Client: How does a binder grip a surface where aromatic and aliphatic side chains, which favor burial, lie among charged and polar groups that need water or a partner? That is the problem at this site on a Pectobacterium thiol:disulfide interchange protein.

The target sequence is: MIMNKLAGFFMVFYLSLFSFSSSGSGLVISGGVFQEVKNIEYKNESYLFYNFACGKCYRVHQEFVLNKYELDNIKIKPVDKSDSEISKNAAILFIMAESQGNDPYYLALKIFQIIHSPLPWEYEKYRKLSTLEGMTNFYIDLGMPIEKMSTYLSDAEKVLSKNNEFSKSLSVVGTPAAIVYNKWLTQGLPKEVGREAVFISSIKTALVKFKQ

The starting 76-residue minibinder is: MSIMTPEEIIRKLKEEYEPLKVPLSEREKMVAEFEFHRLWAEVKRRGEAPEEVVDRIIELAKILGRGPPPDFEVPV

In silico complex, binder last:
């Protein structure tokens, strides 16, 4: 009995130490851990990788909305890491709507809210988002022309595939993740109190620190 | 001091809902959406809300144009 608790304690402690050792080459910026991506060009553009089915991404996005106008050149790149129909269809819907001029930050908030915190009269919309029919209805509800949907859908599928490949090439294993100036990657929430706010503030600081 | 359940709030919102044509920027819409959903999350967590929270929820729904459709049946 005592042995089982000690074994569990040591395993957790060992995994924590192993994890720190594995990421020990990173730079700590305001509580976030950033690693330089080798063999990639600096760009004056930064990316947030979201999975719309991920509750952590939703909470991070709430913090991002509160700070949006202090965060320059940050683009949302949806990915589908969970092989979920809702995650895939939400990503495609976001990409289609953004390509047609919808505000990406408000759009992402609306999509996250339907998935994670639907209003009582929005539950049917959430349920149907797992189907092409439901995605089409959401697309129309956003005011987008149905006659162009097949073209935008095909293009959005290609963009999603490229986002997935790009995140994989950076060794992004989970969401949320961010790459600052196409060079400095952080992934996973910091181990600080208020971790979603710390994640966002670390990116704000990195945008200042790493600007060339 | 009135205390309302989520179902009572939805009924009151259905009765009082009329969208306001308030010109909001995209940023203002995002902030209002965040507050609206945060208040609803708290109401669901607590099972009830005081009058000032209910009034704010109704106001935000009107500003955002996100009230229940006329044919929505309130669960009992």
């Amino acid at each position: 009995m005592i042995m089982n608790k000690l074994a569990g304690f040591f395993m957790v402690f060992y995994l924590s130490l192993f994890s720190f050792s594995s990421s020990g080459s990173g730079l700590v910026i305001s509580g976030g851990v950033f690693q330089e991506v080798k063999n990639i060009e600096y760009k004056n553009e930064s990316y947030l990788f979201y999975n719309f089915a991920c509750g952590k991404c939703y909470r991070v996005h709430q913090e991002f909305v509160l700070n949006k106008y202090e965060l320059d050149n940050i683009k949302i790149k949806p990915v589908d890491k969970s092989d979920s129909e809702i995650s895939k269809n939400a990503a495609i819907l976001f990409i289609m709507a953004e390509s047609q001029g919808n505000d990406p930050y408000y759009l992402a908030l609306k999509i996250f809210q339907i998935i994670h915190s639907p209003l009582p009269w929005e539950y049917e919309k959430y349920r149907k988002l797992s189907t092409l029919e439901g995605m089409t209805n959401f697309y129309i509800d956003l005011g987008m022309p149905i006659e162009k949907m097949s073209t935008y859908l095909s293009d959005a599928e290609k963009v999603l595939s490229k986002n997935n490949e790009f995140s994989k090439s950076l060794s992004v294993v989970g969401t949320p993740a961010a790459i600052v100036y196409n060079k400095w990657l952080t992934q996973g929430l910091p181990k600080e109190v208020g971790r979603e706010a710390v994640f966002i503030s670390s990116i704000k600081t990195a945008l200042v620190k790493f600007k060339q | 001091m009135s205390i309302m359940t989520p179902e009572e709030i939805i009924r009151k919102l259905k009765e009082e809902y009329e969208p306001l044509k308030v010109p909001l920027s995209e940023r203002e819409k995002m902030v209002a959406e965040f507050e609206f959903h945060r208040l609803w999350a708290e109401v669901k967590r607590r099972g009830e809300a005081p009058e000032e929270v209910v009034d704010r929820i109704i106001e935000l729904a009107k500003i955002l144009g996100r009230g229940p459709p006329p044919d929505f049946e309130v669960p009992v």

Consultant: The binder lays its second helix across the target's helices, while its first helix and a loop gather around the target's W121. All structures and changes in binding here are computed, not measured.

Client: The first round is M30E. In the binder's second helix, M30 rests against target V65, K68, Y105 and Y106. What happens?

Consultant: It underperforms the start in silico, and no reliable bound arrangement emerges. Placing a carboxylate in this largely nonpolar patch probably costs too much lost hydration. The start remains the template, the best design so far, on which the next edit is made.

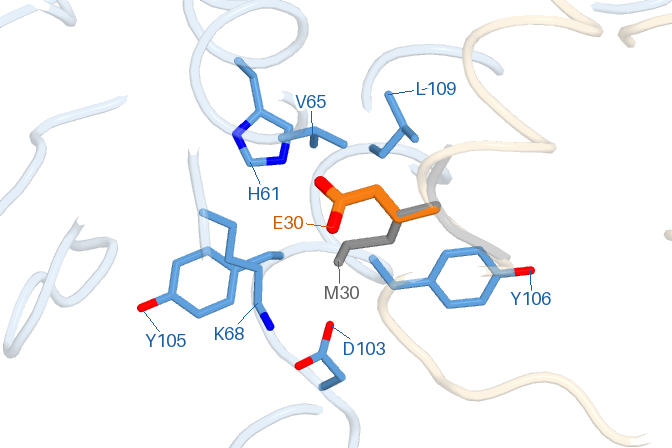
M30E overlaid on the earlier pose near target V65, K68, Y105 and Y106, with the old side chain gray, the new one orange and target residues blue. In every panel, a dashed line is a polar contact in that particular model; the text counts only contacts that most of the models share.

Client: What about E26R? On the same helix, E26 touches the target's D103, another negative charge.

Consultant: Predicted affinity is lower than the template's, and the binder's placement becomes uncertain. Reversing the charge looks attractive, but the target's K68 is also nearby, so arginine may trade one repulsion for another.

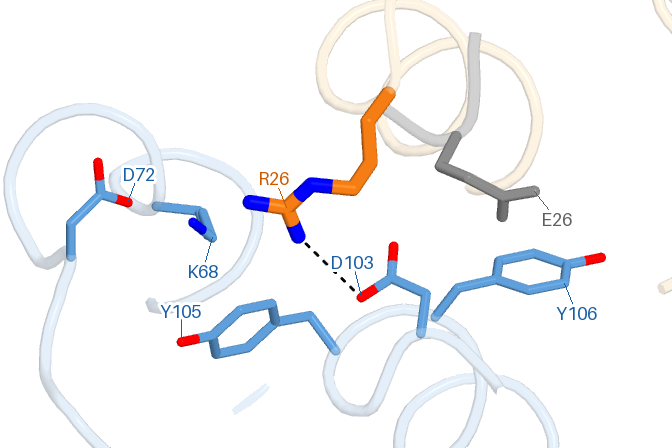
E26R with target K68, D72, D103, Y105 and Y106.

Client: E33N changes a second-helix glutamate that leans on target Y106 and hydrogen-bonds to it. How does that fare?

Consultant: It comes out behind in the prediction, without a dependable model of the complex. Asparagine is shorter and uncharged, and may not reach the partners available to glutamate.

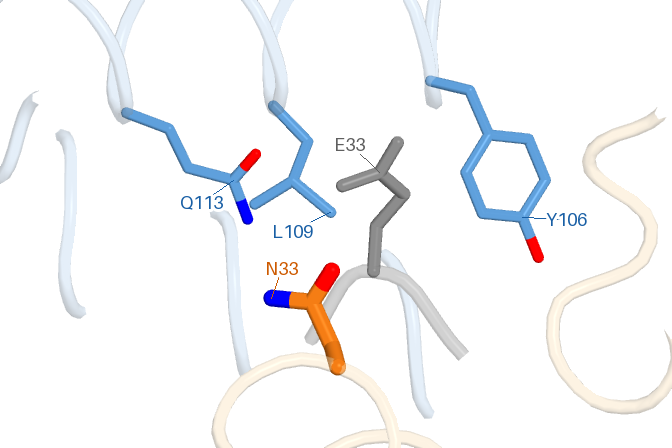
E33N beside target Y106, L109 and Q113.

Client: And E26L+K44E, both in the second helix? E26 sits by target D103, while K44 only grazes target P118.

Consultant: The pair outperforms the template in silico and is carried forward. L26 contacts target D103 and Y106, and E44 has no lasting partner on the target. Leucine plausibly relieves charge repulsion while offering the tyrosine a nonpolar surface, though neither edit is tested alone, so the credit cannot be divided.

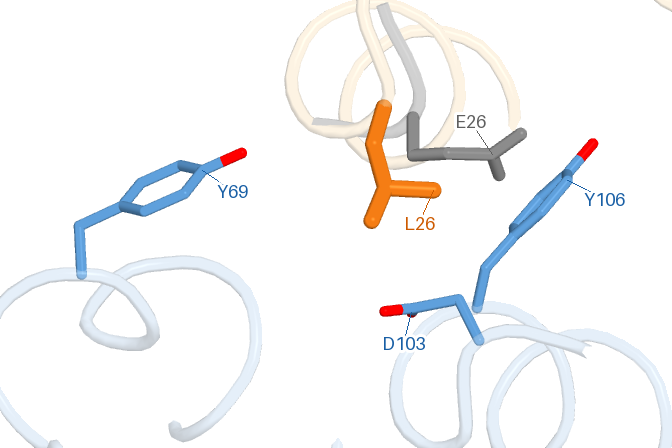
E26L with target Y69, D103 and Y106.

Client: Next is F36I, at a second-helix ring that lies against target L119.

Consultant: The prediction is about level, so the template stays. I36 only brushes L119. Binder H37 gains contact with that leucine and a hydrogen bond to the backbone of target S117, while binder R27 leaves target Y69. These shifts may cancel out.

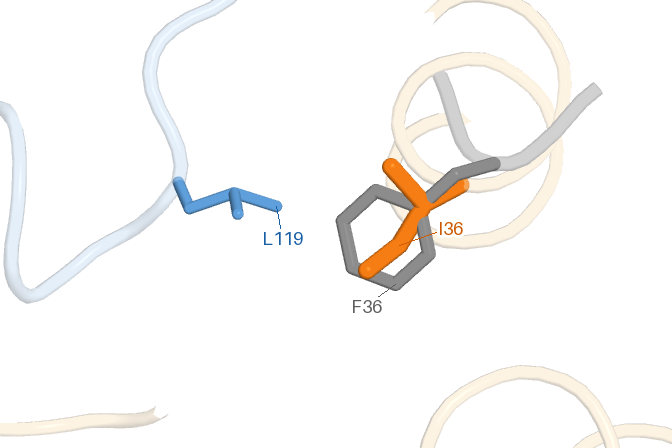
F36I next to target L119.

Client: What does R66P do? This loop arginine hydrogen-bonds to target Q113, forms a salt bridge with target E122, and bonds through its backbone to target W121.

Consultant: Predicted affinity is far lower, and the model cannot place the binder with confidence. Proline has neither arginine's charge nor its reach, and its ring restricts the backbone, so it could disrupt all these interactions together.

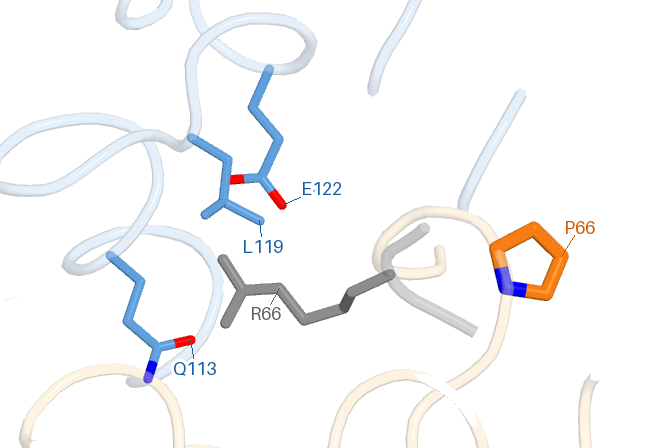
R66P overlaid on the earlier pose, with target Q113, L119 and E122.

Client: F34S removes a second-helix ring that touches target Q62. Does that matter?

Consultant: It roughly ties with the template in silico and is not kept. S34 makes only glancing contact with target V65, L109 and Q113. Since so small a residue can stand in, phenylalanine seems to bring little net benefit here.

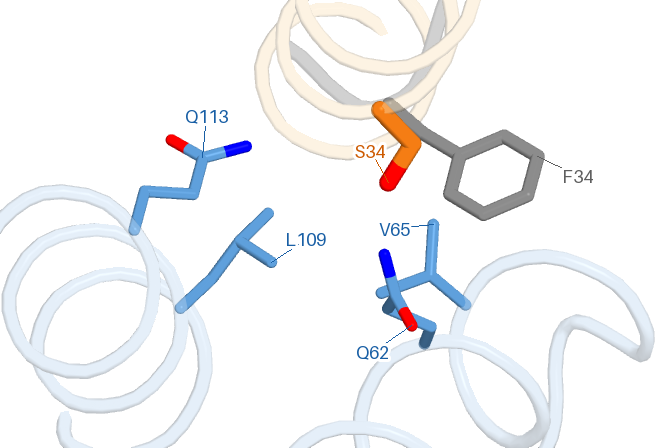
F34S among target Q62, V65, L109 and Q113.

Client: How about F72L? In the binder's loop, F72 meets target P120, W121 and E124.

Consultant: That variant underperforms in silico. Of those partners, L72 retains only W121, and binder R27 loses target Y69. The smaller footprint is a possible cause, but contacts alone do not establish it.

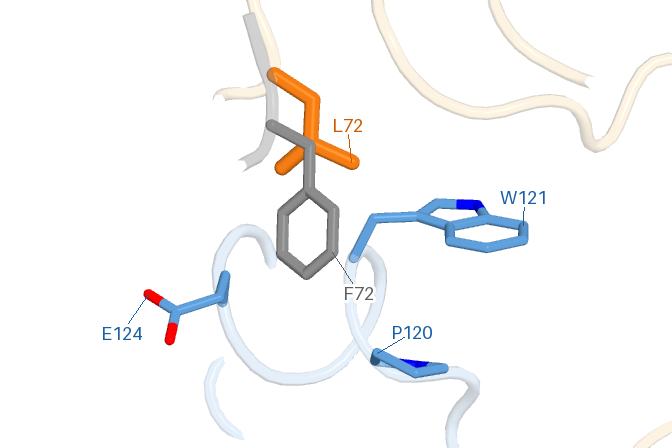
F72L with target P120, W121 and E124.

Client: P69V replaces a loop proline that rests on target W121. What is the result?

Consultant: Predicted affinity is essentially unchanged, and the template stands. V69 has no persistent target contact, binder E33 lets go of target Y106, and binder H37 loses its packing against target Q113. Meanwhile binder I10 reaches target L119 and P120, and binder K14 reaches W121, so the first helix may compensate.

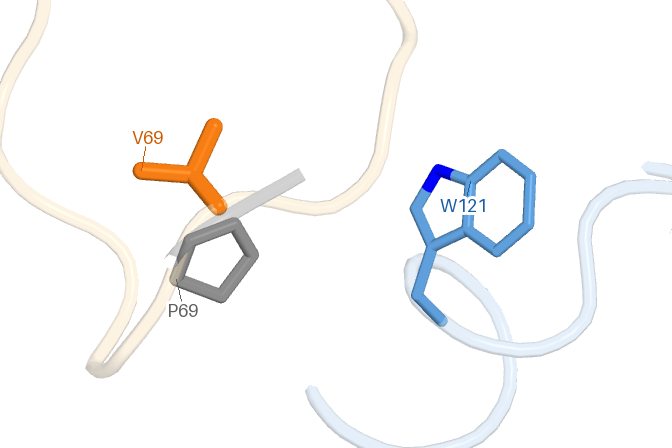
P69V beside target W121.

Client: And R66P+P68G? In the loop, R66 engages target Q113, W121 and E122, and P68 lies against that same tryptophan.

Consultant: This round comes out far behind in the prediction, with no trustworthy bound structure. R66P alone already does comparable damage. Glycine's flexibility evidently offers no rescue, but its own effect cannot be read here.

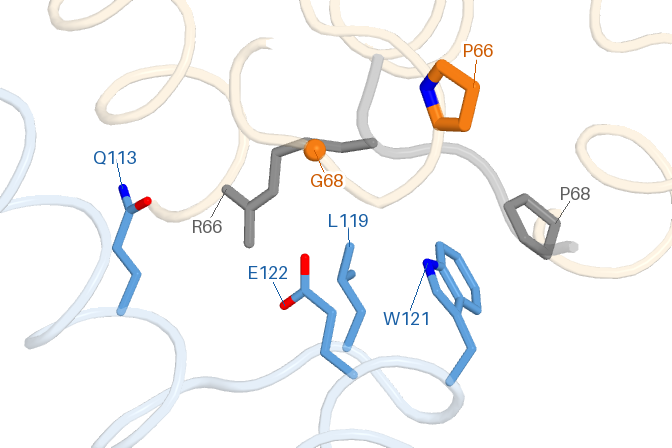
R66P+P68G overlaid on the earlier pose, with target Q113, L119, W121 and E122.

Client: I10W enlarges a first-helix residue that touches target W121. How does it compare?

Consultant: It is about even in silico, so I10 stays. W10 contacts target P120 as well as W121, and binder E33 and R66 settle against target Q113, but binder F72 loses target E124. The position appears to accommodate bulk without rewarding it.

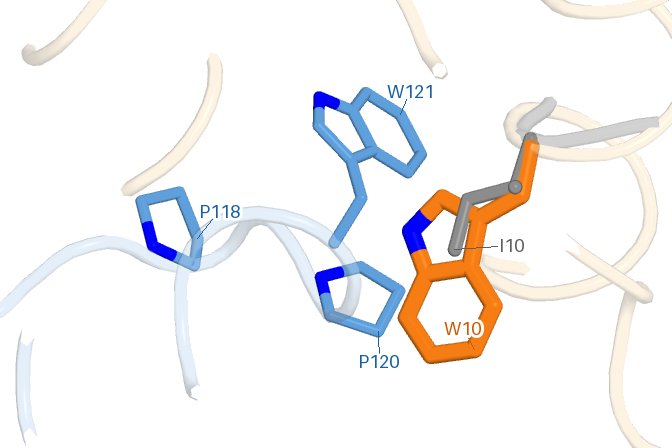
I10W near target P118, P120 and W121, with the old binder overlaid on the new pose.

Client: What of K29H+G67K? K29, in the second helix, lies along target Y106, and the loop's G67 hydrogen-bonds through its backbone to target W121.

Consultant: Together they give lower predicted affinity. K67 preserves the backbone bond, but H29 scarcely reaches Y106. Binder E33 also loses that tyrosine, and binder R66 loses its hydrogen bond to target Q113. New contacts with target P118 and P120 apparently fall short of compensating. Either edit, or both, could be responsible.

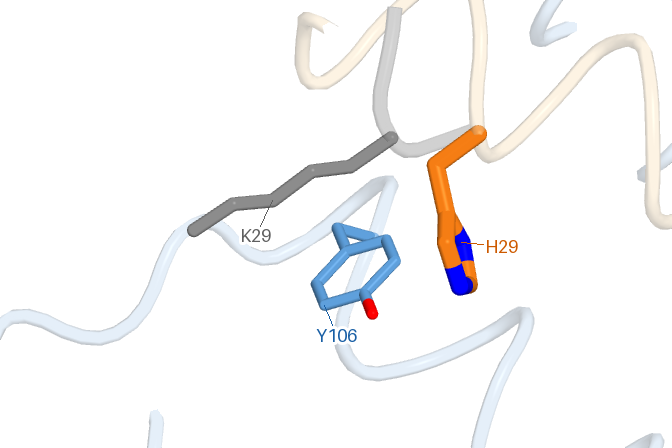
K29H beside target Y106.

Client: F72Q puts an amide in place of the loop ring that contacts target P120, W121 and E124. What follows?

Consultant: It comes out ahead in the prediction and becomes the template. Q72 holds no steady contact with the target. Binder I10, K14 and E33 gain contacts with target P120, W121 and Q113, respectively, while binder R27 and H37 lose packing against target Y69 and Q113. The contacts don't explain why glutamine helps where leucine hurts. Perhaps a polar residue sits comfortably in water, whereas leucine stays hydrophobic without fitting as the ring does.

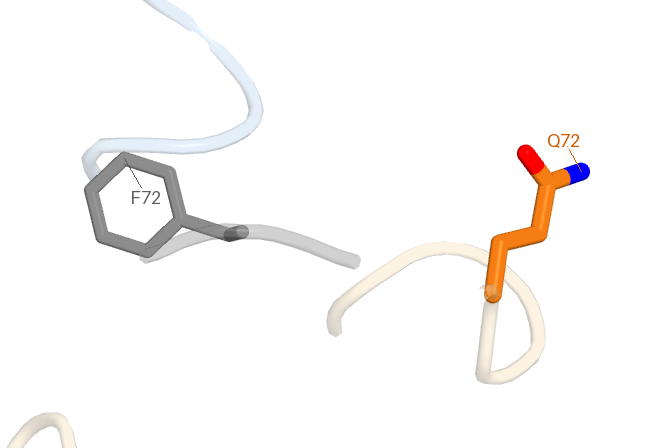
F72Q, with the old binder overlaid on the new pose and no target residue near enough to draw.

Client: What about F34V, where the second-helix phenylalanine still touches target Q62?

Consultant: Predicted affinity is much higher, and this is the new template. V34 contacts both Q62 and target L109. Binder R38 gains a salt bridge with target E63, binder R27 regains target Y69, and binder E33 hydrogen-bonds to target Q113 through its side chain instead of its backbone. Valine may let the helix seat better than phenylalanine does while supplying nonpolar surface that serine lacks, although the serine result comes from an earlier template.

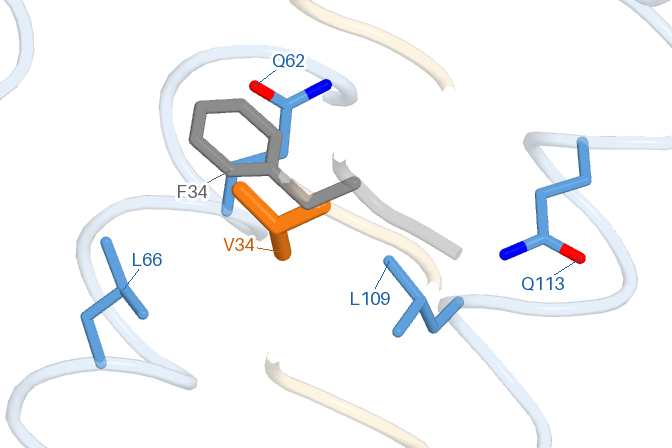
F34V among target Q62, L66, L109 and Q113.

Client: And V34I+R66P? V34 touches target Q62 and L109. R66 now lies against target Q113 and L119, keeping its bonds to target W121 and E122.

Consultant: The combination underperforms the template in silico. I34 adds target V65 and L66 to its contacts, but P66 has no stable partner. Elsewhere, binder E33 and H37 gain hydrogen bonds, while binder K14, R27 and E33 lose packing. Earlier rounds make proline the likely cause, and isoleucine's own effect remains unknown.

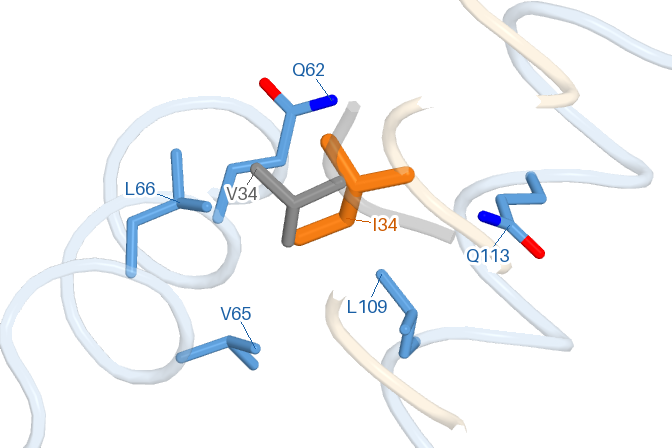
V34I among target Q62, V65, L66, L109 and Q113.

Client: Which design is best overall?

Consultant: The one carrying E26L+F34V+K44E+F72Q. It comes out far ahead of the start in the prediction, with a confidently modelled interface.

Its sequence is: MSIMTPEEIIRKLKEEYEPLKVPLSLREKMVAEVEFHRLWAEVERRGEAPEEVVDRIIELAKILGRGPPPDQEVPV

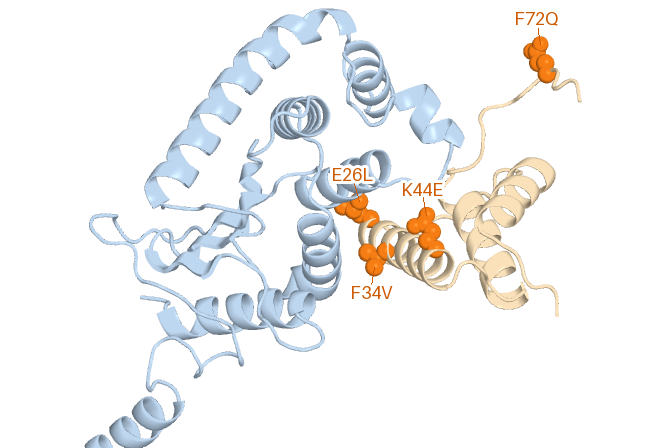
The whole final complex, with the target pale blue, the binder pale orange and side chains that differ from the start as orange spheres.

Client: So what does this target want from a binder?

Consultant: The predictions favor a helix with well-sized nonpolar side chains: M30 against target V65, Y105, Y106 and L109, compact V34 by target Q62 and L109, and uncharged L26 by target D103, supported only alongside K44E. Polar partners surround these, with binder E33 bonding to target Q113, binder H37 and R38 to target Q62, and R38 also to target E63.

They also favor enclosing target W121 with binder I10, L13, K14, P68 and P69, plus backbone hydrogen bonds from binder R66 and G67. The arginine pairs with target E122, and binder F36 and W40 cover target L119. Binder positions 10, 36 and 69 tolerate the replacements tried, and position 72 does best with glutamine, off the interface.

In the binder, the predictions argue against glutamate at 30, arginine at 26, asparagine at 33, leucine at 72, the K29H+G67K pair and, most strongly, proline at 66.